Mutating a nanobody against an HTH lysR-type domain-containing protein

The target was an HTH lysR-type domain-containing protein from Gammaproteobacteria.

Target sequence: MHLPPVRQLQYLVALREELHFGKAVRSLNVTQSTLSSGIRELEISLGITLVERTNRSVSFTTAGEKITDRARYVLMQVEDPVTEAKSFTDPLALPLKLGAIPTIASFVMGNFAYALRKANPGLHQHIRENTTANLIAELLDNKLDLALLALPYDVGGLKPA

Starting nanobody, numbered sequentially along the chain: EVQLVESGGGLVQPGGSLRLSCAASGFTSSYYVMAWFRQAPGKEREGVSGISSHRGRTYYADSVKGRFTISSDNAKNTVYLQMNSLRPEDTAVYYCARRYFFLSSDILDDRYNYWGKGTLVTVSS

None of these binders was made or tested, so every structure and binding effect is a prediction.

The first variant changed arginine 57 to asparagine in CDR2. The starting nanobody could not be placed reliably on the target, so Arg57 had no contacts to point to. With the mutation, the interface was predicted to bind better, and this became the reference, the design to build on and compare against. Asn57 lay against target Glu79 and hydrogen bonded to it and to Thr83. A short amide probably fitted this stretch of helix better than a long arginine.

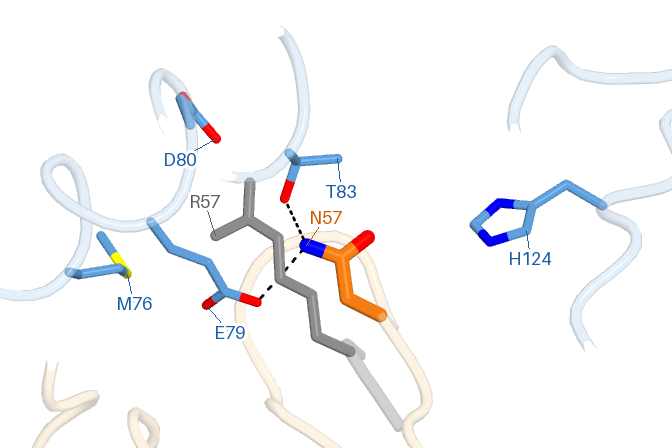
Arginine 57 to asparagine, with the old side chain in gray, the new one in orange, and target Met76, Glu79, Asp80, Thr83 and His124 in blue. Dashes in these pictures mark polar contacts in a single prediction; the text goes by what most predictions agree on, which may be fewer bonds.

Next came serine 29 to threonine in CDR1, where the serine only grazed target Glu17 and Arg72. Carrying this mutation, the binder was expected to attach about as firmly, and the reference stayed. Thr29 rested on Arg72, but binder Tyr59 lost a hydrogen bond to target Glu79, so the changes may have cancelled.

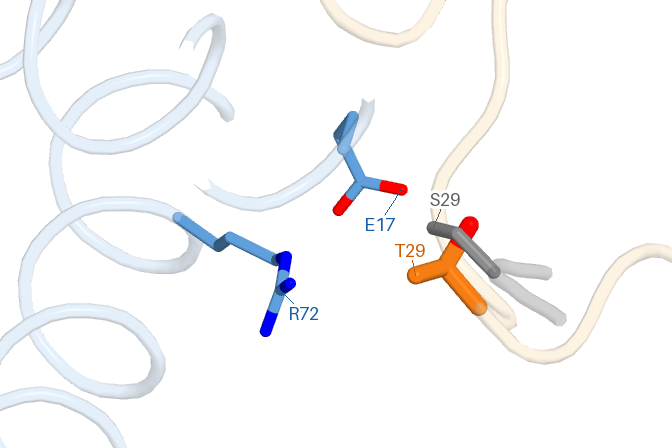
Serine 29 to threonine, with target Glu17 and Arg72.

Arginine 55 to methionine replaced a CDR2 residue that leaned on target Asp80 and formed a salt bridge with it. The variant was dropped for weaker predicted binding. It had no dependable pose, plausibly because methionine kept much of the length but none of the charge that paired with Asp80.

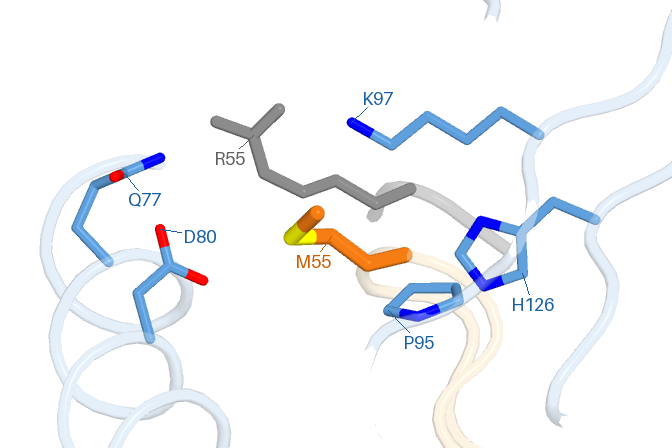
Arginine 55 to methionine, with target Gln77, Asp80, Pro95, Lys97 and His126.

Histidine 54 to tyrosine altered the neighboring residue, which touched target Met76, Glu79 and Asp80 and hydrogen bonded to Gln77 and Asp80. The modelled interface bound about the same, so the reference was unchanged. Tyr54 contacted target Tyr73, Met76, Gln77 and Asp80, keeping the hydrogen bond to Asp80. Binder Tyr31 gained contact with target Arg72, while binder Phe101 lost target Gln10. One polar ring apparently stood in for another.

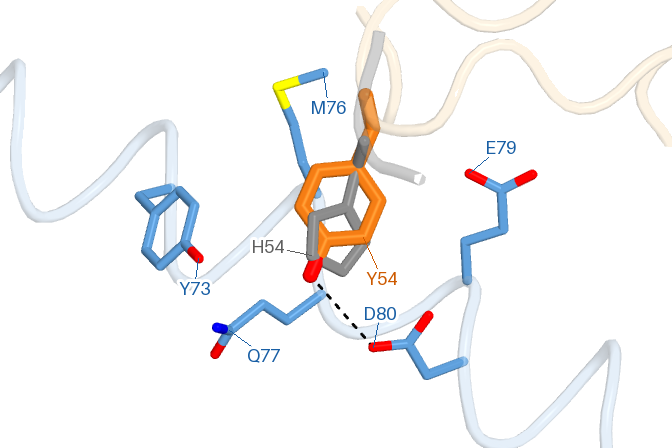
Histidine 54 to tyrosine, with target Tyr73, Met76, Gln77, Glu79 and Asp80.

The next variant touched all three CDRs: tyrosine 31 to arginine, arginine 55 to asparagine and phenylalanine 102 to leucine. The old residues met target Met76, Asp80 and Glu79, respectively. With these mutations the binder was predicted to attach far less firmly, and they were discarded. No convincing pose emerged. Losing the Asp80 salt bridge likely contributed, though the three effects could not be separated.

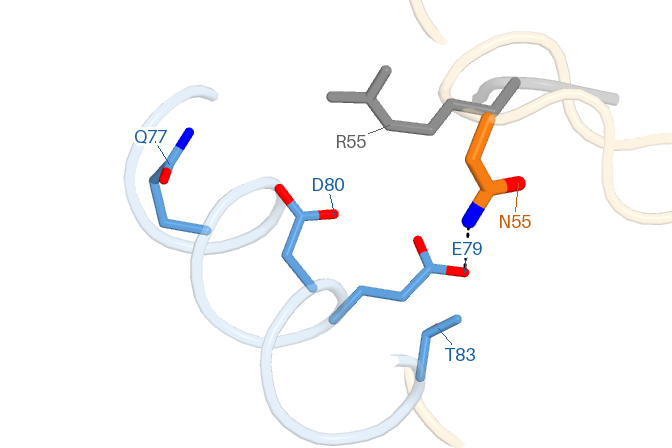
Arginine 55 to asparagine, with target Gln77, Glu79, Asp80 and Thr83.

Serine 29 to alanine returned to the residue that brushed target Glu17 and Arg72. The prediction was no real gain or loss, and serine stayed. Ala29 just reached Glu17. Elsewhere, small changes ran both ways, including binder Tyr31 gaining a hydrogen bond to target Glu79 as binder Tyr59 lost one. Position 29 seemed too peripheral for the choice among small side chains to matter.

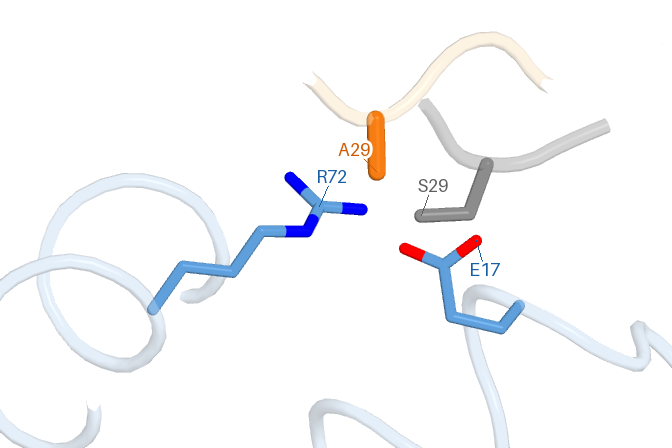
Serine 29 to alanine, with target Glu17 and Arg72.

Tyrosine 31 to threonine, arginine 55 to glutamate and phenylalanine 101 to tyrosine came together. In the reference, Tyr31 sat on target Met76, Arg55 paired with Asp80, and Phe101 in CDR3 lay against Gln10, Val13 and Leu75. This interface was computed to bind far worse, and the variant was set aside. It could not be positioned with confidence. Glutamate beside Asp80 would turn attraction into repulsion, although the other mutations may also have hurt.

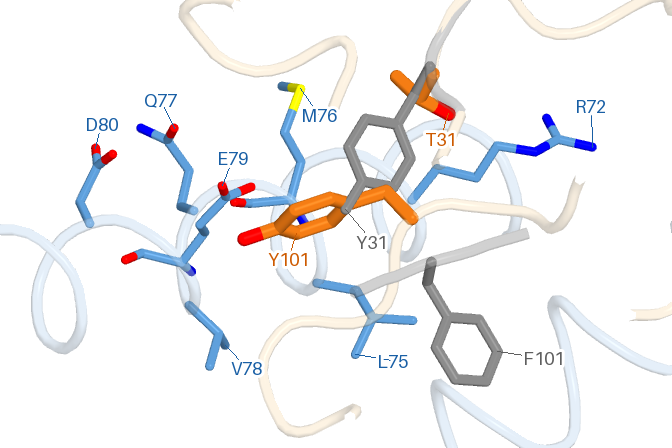
Phenylalanine 101 to tyrosine and tyrosine 31 to threonine, laid onto the reference pose, with target Arg72 and Leu75 through Asp80.

Arginine 55 to tyrosine then put a ring in place of the side chain paired with target Asp80. The binder was expected to hold less firmly, so arginine stayed. Again there was no reliable pose. Neither tyrosine's hydroxyl nor methionine's flexible chain had substituted for arginine, which suggested that the positive charge mattered.

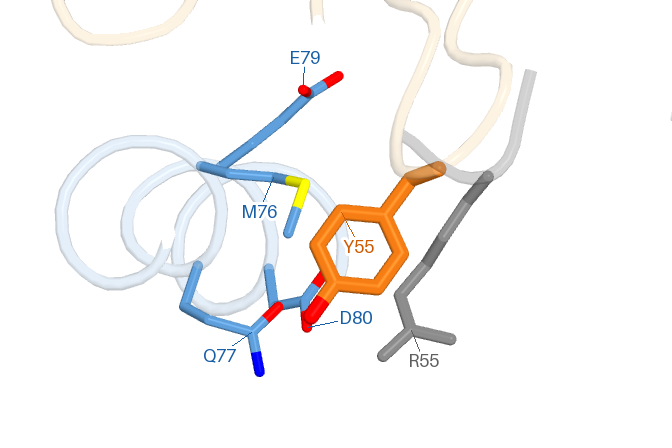
Arginine 55 to tyrosine, laid onto the reference pose, with target Met76, Gln77, Glu79 and Asp80.

Serine 30 to aspartate in CDR1 was paired with tyrosine 100 to histidine in CDR3. Ser30 had no lasting contact, while Tyr100 lay on target Ala14, Glu17 and Glu18 and hydrogen bonded to Glu18. This was a keeper, predicted to bind better, and it became the reference. Asp30 also made no consistent contact, and His100 kept the Glu17 contact and the Glu18 hydrogen bond. Binder Tyr31 gained contacts with target Arg72 and Leu75 and a hydrogen bond to Glu79, while binder His54 and Tyr59 each gave up an interaction. The smaller ring may have let CDR1 settle closer, but neither mutation was tried alone.

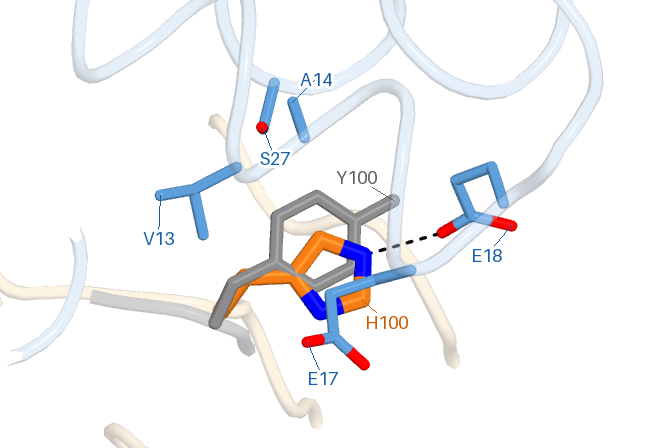
Tyrosine 100 to histidine, with target Val13, Ala14, Glu17, Glu18 and Ser27.

The following variant combined serine 52 to arginine and histidine 54 to tyrosine in CDR2 with tyrosine 114 to arginine in CDR3. The old residues hydrogen bonded to target Glu79, Asp80 and Glu18, respectively, and His54 also touched Met76 and Glu79. The interface was predicted to bind better, and all three mutations entered the reference.

The pose shifted. Arg52 formed a salt bridge with target Glu79, and Arg114 formed one with Glu18, despite sitting near the target's positive Lys23. Tyr54 covered Met76, Glu79 and Asp80 and hydrogen bonded to Gln77 and Asp80. Binder His100 reached target Ser27 and binder Phe101 reached Arg72, while binder Tyr31 let go of Leu75 and Glu79. Since Tyr54 alone had been neutral earlier, matching arginines to acidic residues was a plausible explanation, though no variant isolated either addition.

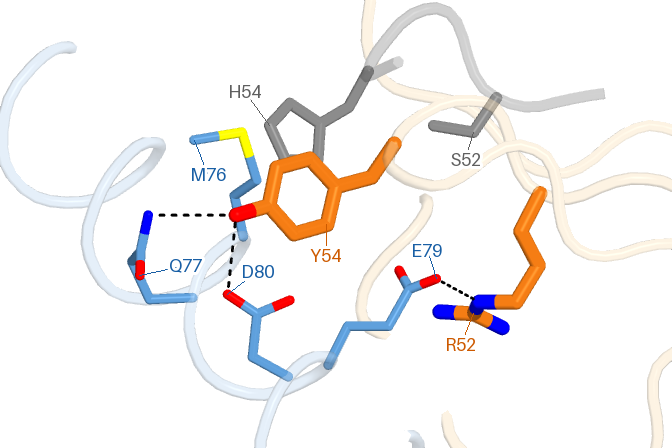
Histidine 54 to tyrosine and serine 52 to arginine, with target Met76, Gln77, Glu79 and Asp80.

Then came tyrosine 31 to tryptophan, arginine 52 to serine and glycine 56 to serine. Tyr31 rested on target Arg72 and Met76, Arg52 paired with Glu79, and Gly56 in CDR2 had no regular partner. Carrying these, the binder was predicted to attach much less firmly, and the reference stood. No trustworthy pose was found. The lost salt bridge, crowding by tryptophan or reduced backbone freedom at position 56 could each have contributed.

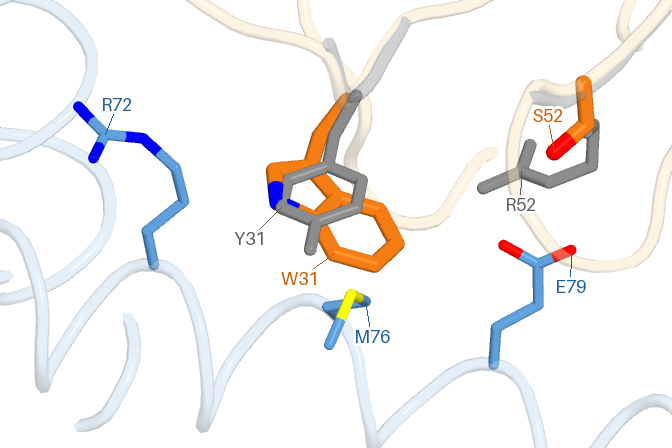
Tyrosine 31 to tryptophan and arginine 52 to serine, laid onto the reference pose, with target Arg72, Met76 and Glu79.

Leucine 103 to asparagine changed a CDR3 residue that only skimmed target Ser27 and Leu28. It was dropped, with far worse predicted binding and no settled pose. Such light contacts did not explain so large a loss. Perhaps the leucine helped hold the loop in shape.

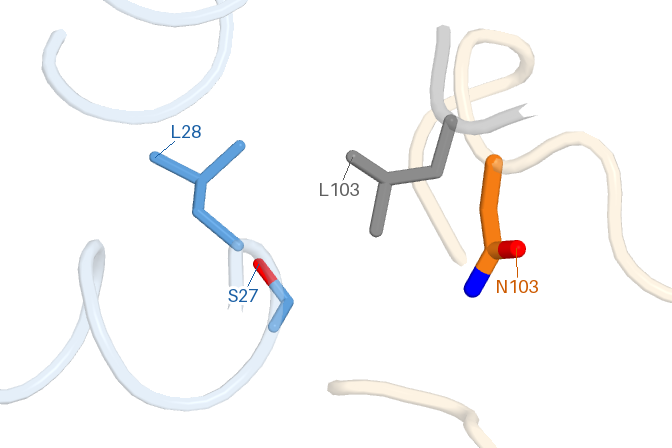
Leucine 103 to asparagine, with target Ser27 and Leu28.

Tyrosine 31 to alanine removed the CDR1 ring lying against target Arg72 and Met76. For this variant the modelled interface bound better, and it became the reference. Ala31 still touched both residues, and binder Tyr54 traded its hydrogen bond to target Gln77 for close packing. A methyl group apparently sufficed here, and less bulk may have eased the fit against the helix.

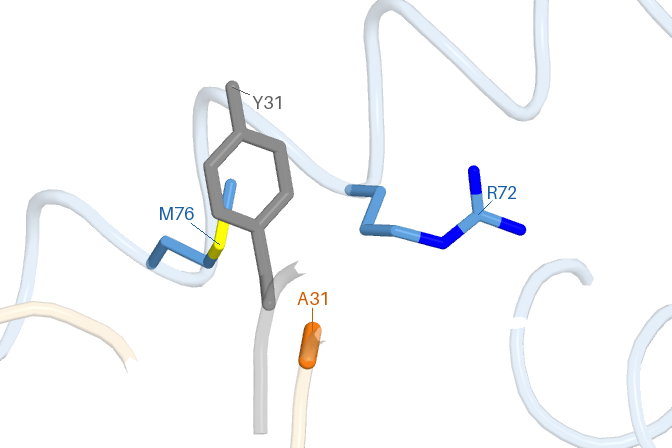
Tyrosine 31 to alanine, with target Arg72 and Met76.

Arginine 52 to glycine removed a side chain that, in this reference, lay against target Glu79. The binder was expected to attach far less firmly, so arginine was retained. Gly52 made no persistent contact. Binder Ala31 lost target Arg72, Tyr54 no longer packed against Gln77 and Glu79, and binder Gly56 and Thr58 found hydrogen bonds to target His126 and Gln125. The arginine probably helped seat CDR2, and glycine may also have loosened the loop.

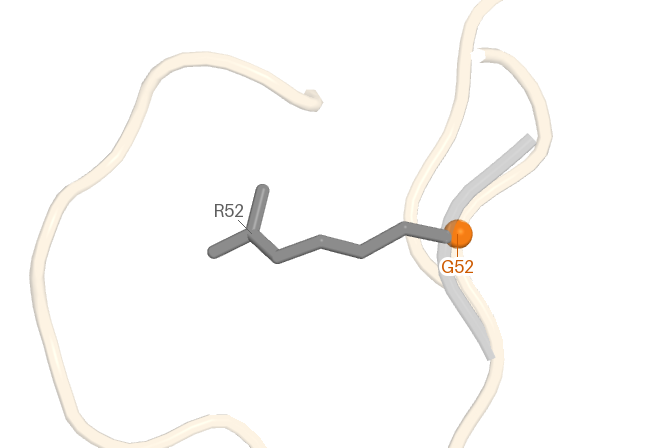
Arginine 52 to glycine, with the old binder laid onto the new pose and no target residue near enough to draw.

Tyrosine 54 to leucine replaced a ring that spanned target Met76, Gln77, Glu79 and Asp80 and hydrogen bonded to Asp80. The variant was dropped, as its computed binding was far worse. Leu54 reached only Met76, binder Asn57 lost its hydrogen bonds to target Glu79 and Thr83, and binder Ala31 lost Arg72. Histidine and tyrosine had both served here, so the site seemed to need a flat ring able to hydrogen bond.

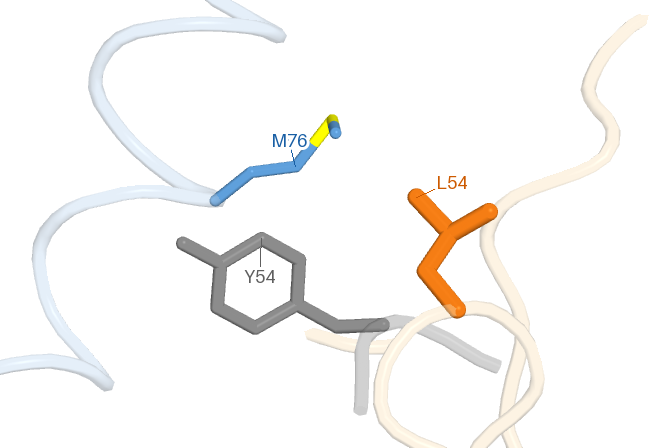
Tyrosine 54 to leucine, with the old binder laid onto the new pose and target Met76 shown.

The best design overall carried Asp30, Ala31, Arg52, Tyr54, Asn57, His100 and Arg114. It was predicted to bind far better than the start, with moderate confidence in the modelled interface.

Final sequence: EVQLVESGGGLVQPGGSLRLSCAASGFTSDAYVMAWFRQAPGKEREGVSGIRSYRGNTYYADSVKGRFTISSDNAKNTVYLQMNSLRPEDTAVYYCARRHFFLSSDILDDRYNRWGKGTLVTVSS

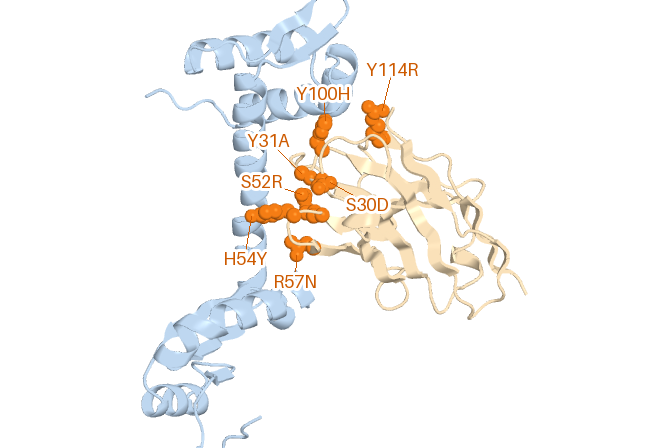
The final complex, with the target in pale blue, the binder in pale orange and the mutated side chains as orange spheres.

For this target, the predictions favored a polar, positively charged CDR2 against the acidic stretch of helix. That meant binder Arg52 on target Glu79, Arg55 paired with Asp80, a hydrogen-bonding ring at position 54, and a short amide at 57 reaching Glu79 and Thr83. In CDR1 they preferred alanine to tyrosine at position 31, against target Arg72 and Met76, and were indifferent among the small residues tried at 29.

In CDR3, the favored design set Phe101 on target Arg72, Leu75 and Met76, and Phe102 on target Gln10, Val13, Leu28 and Leu75. Beside these hydrophobic rings, binder His100 hydrogen bonded to target Glu17 and Ser27, and binder Arg114 paired with Glu18. The predictions argued against losing the positive charge at binder position 55, and against glycine at 52, leucine at 54 or asparagine in place of Leu103.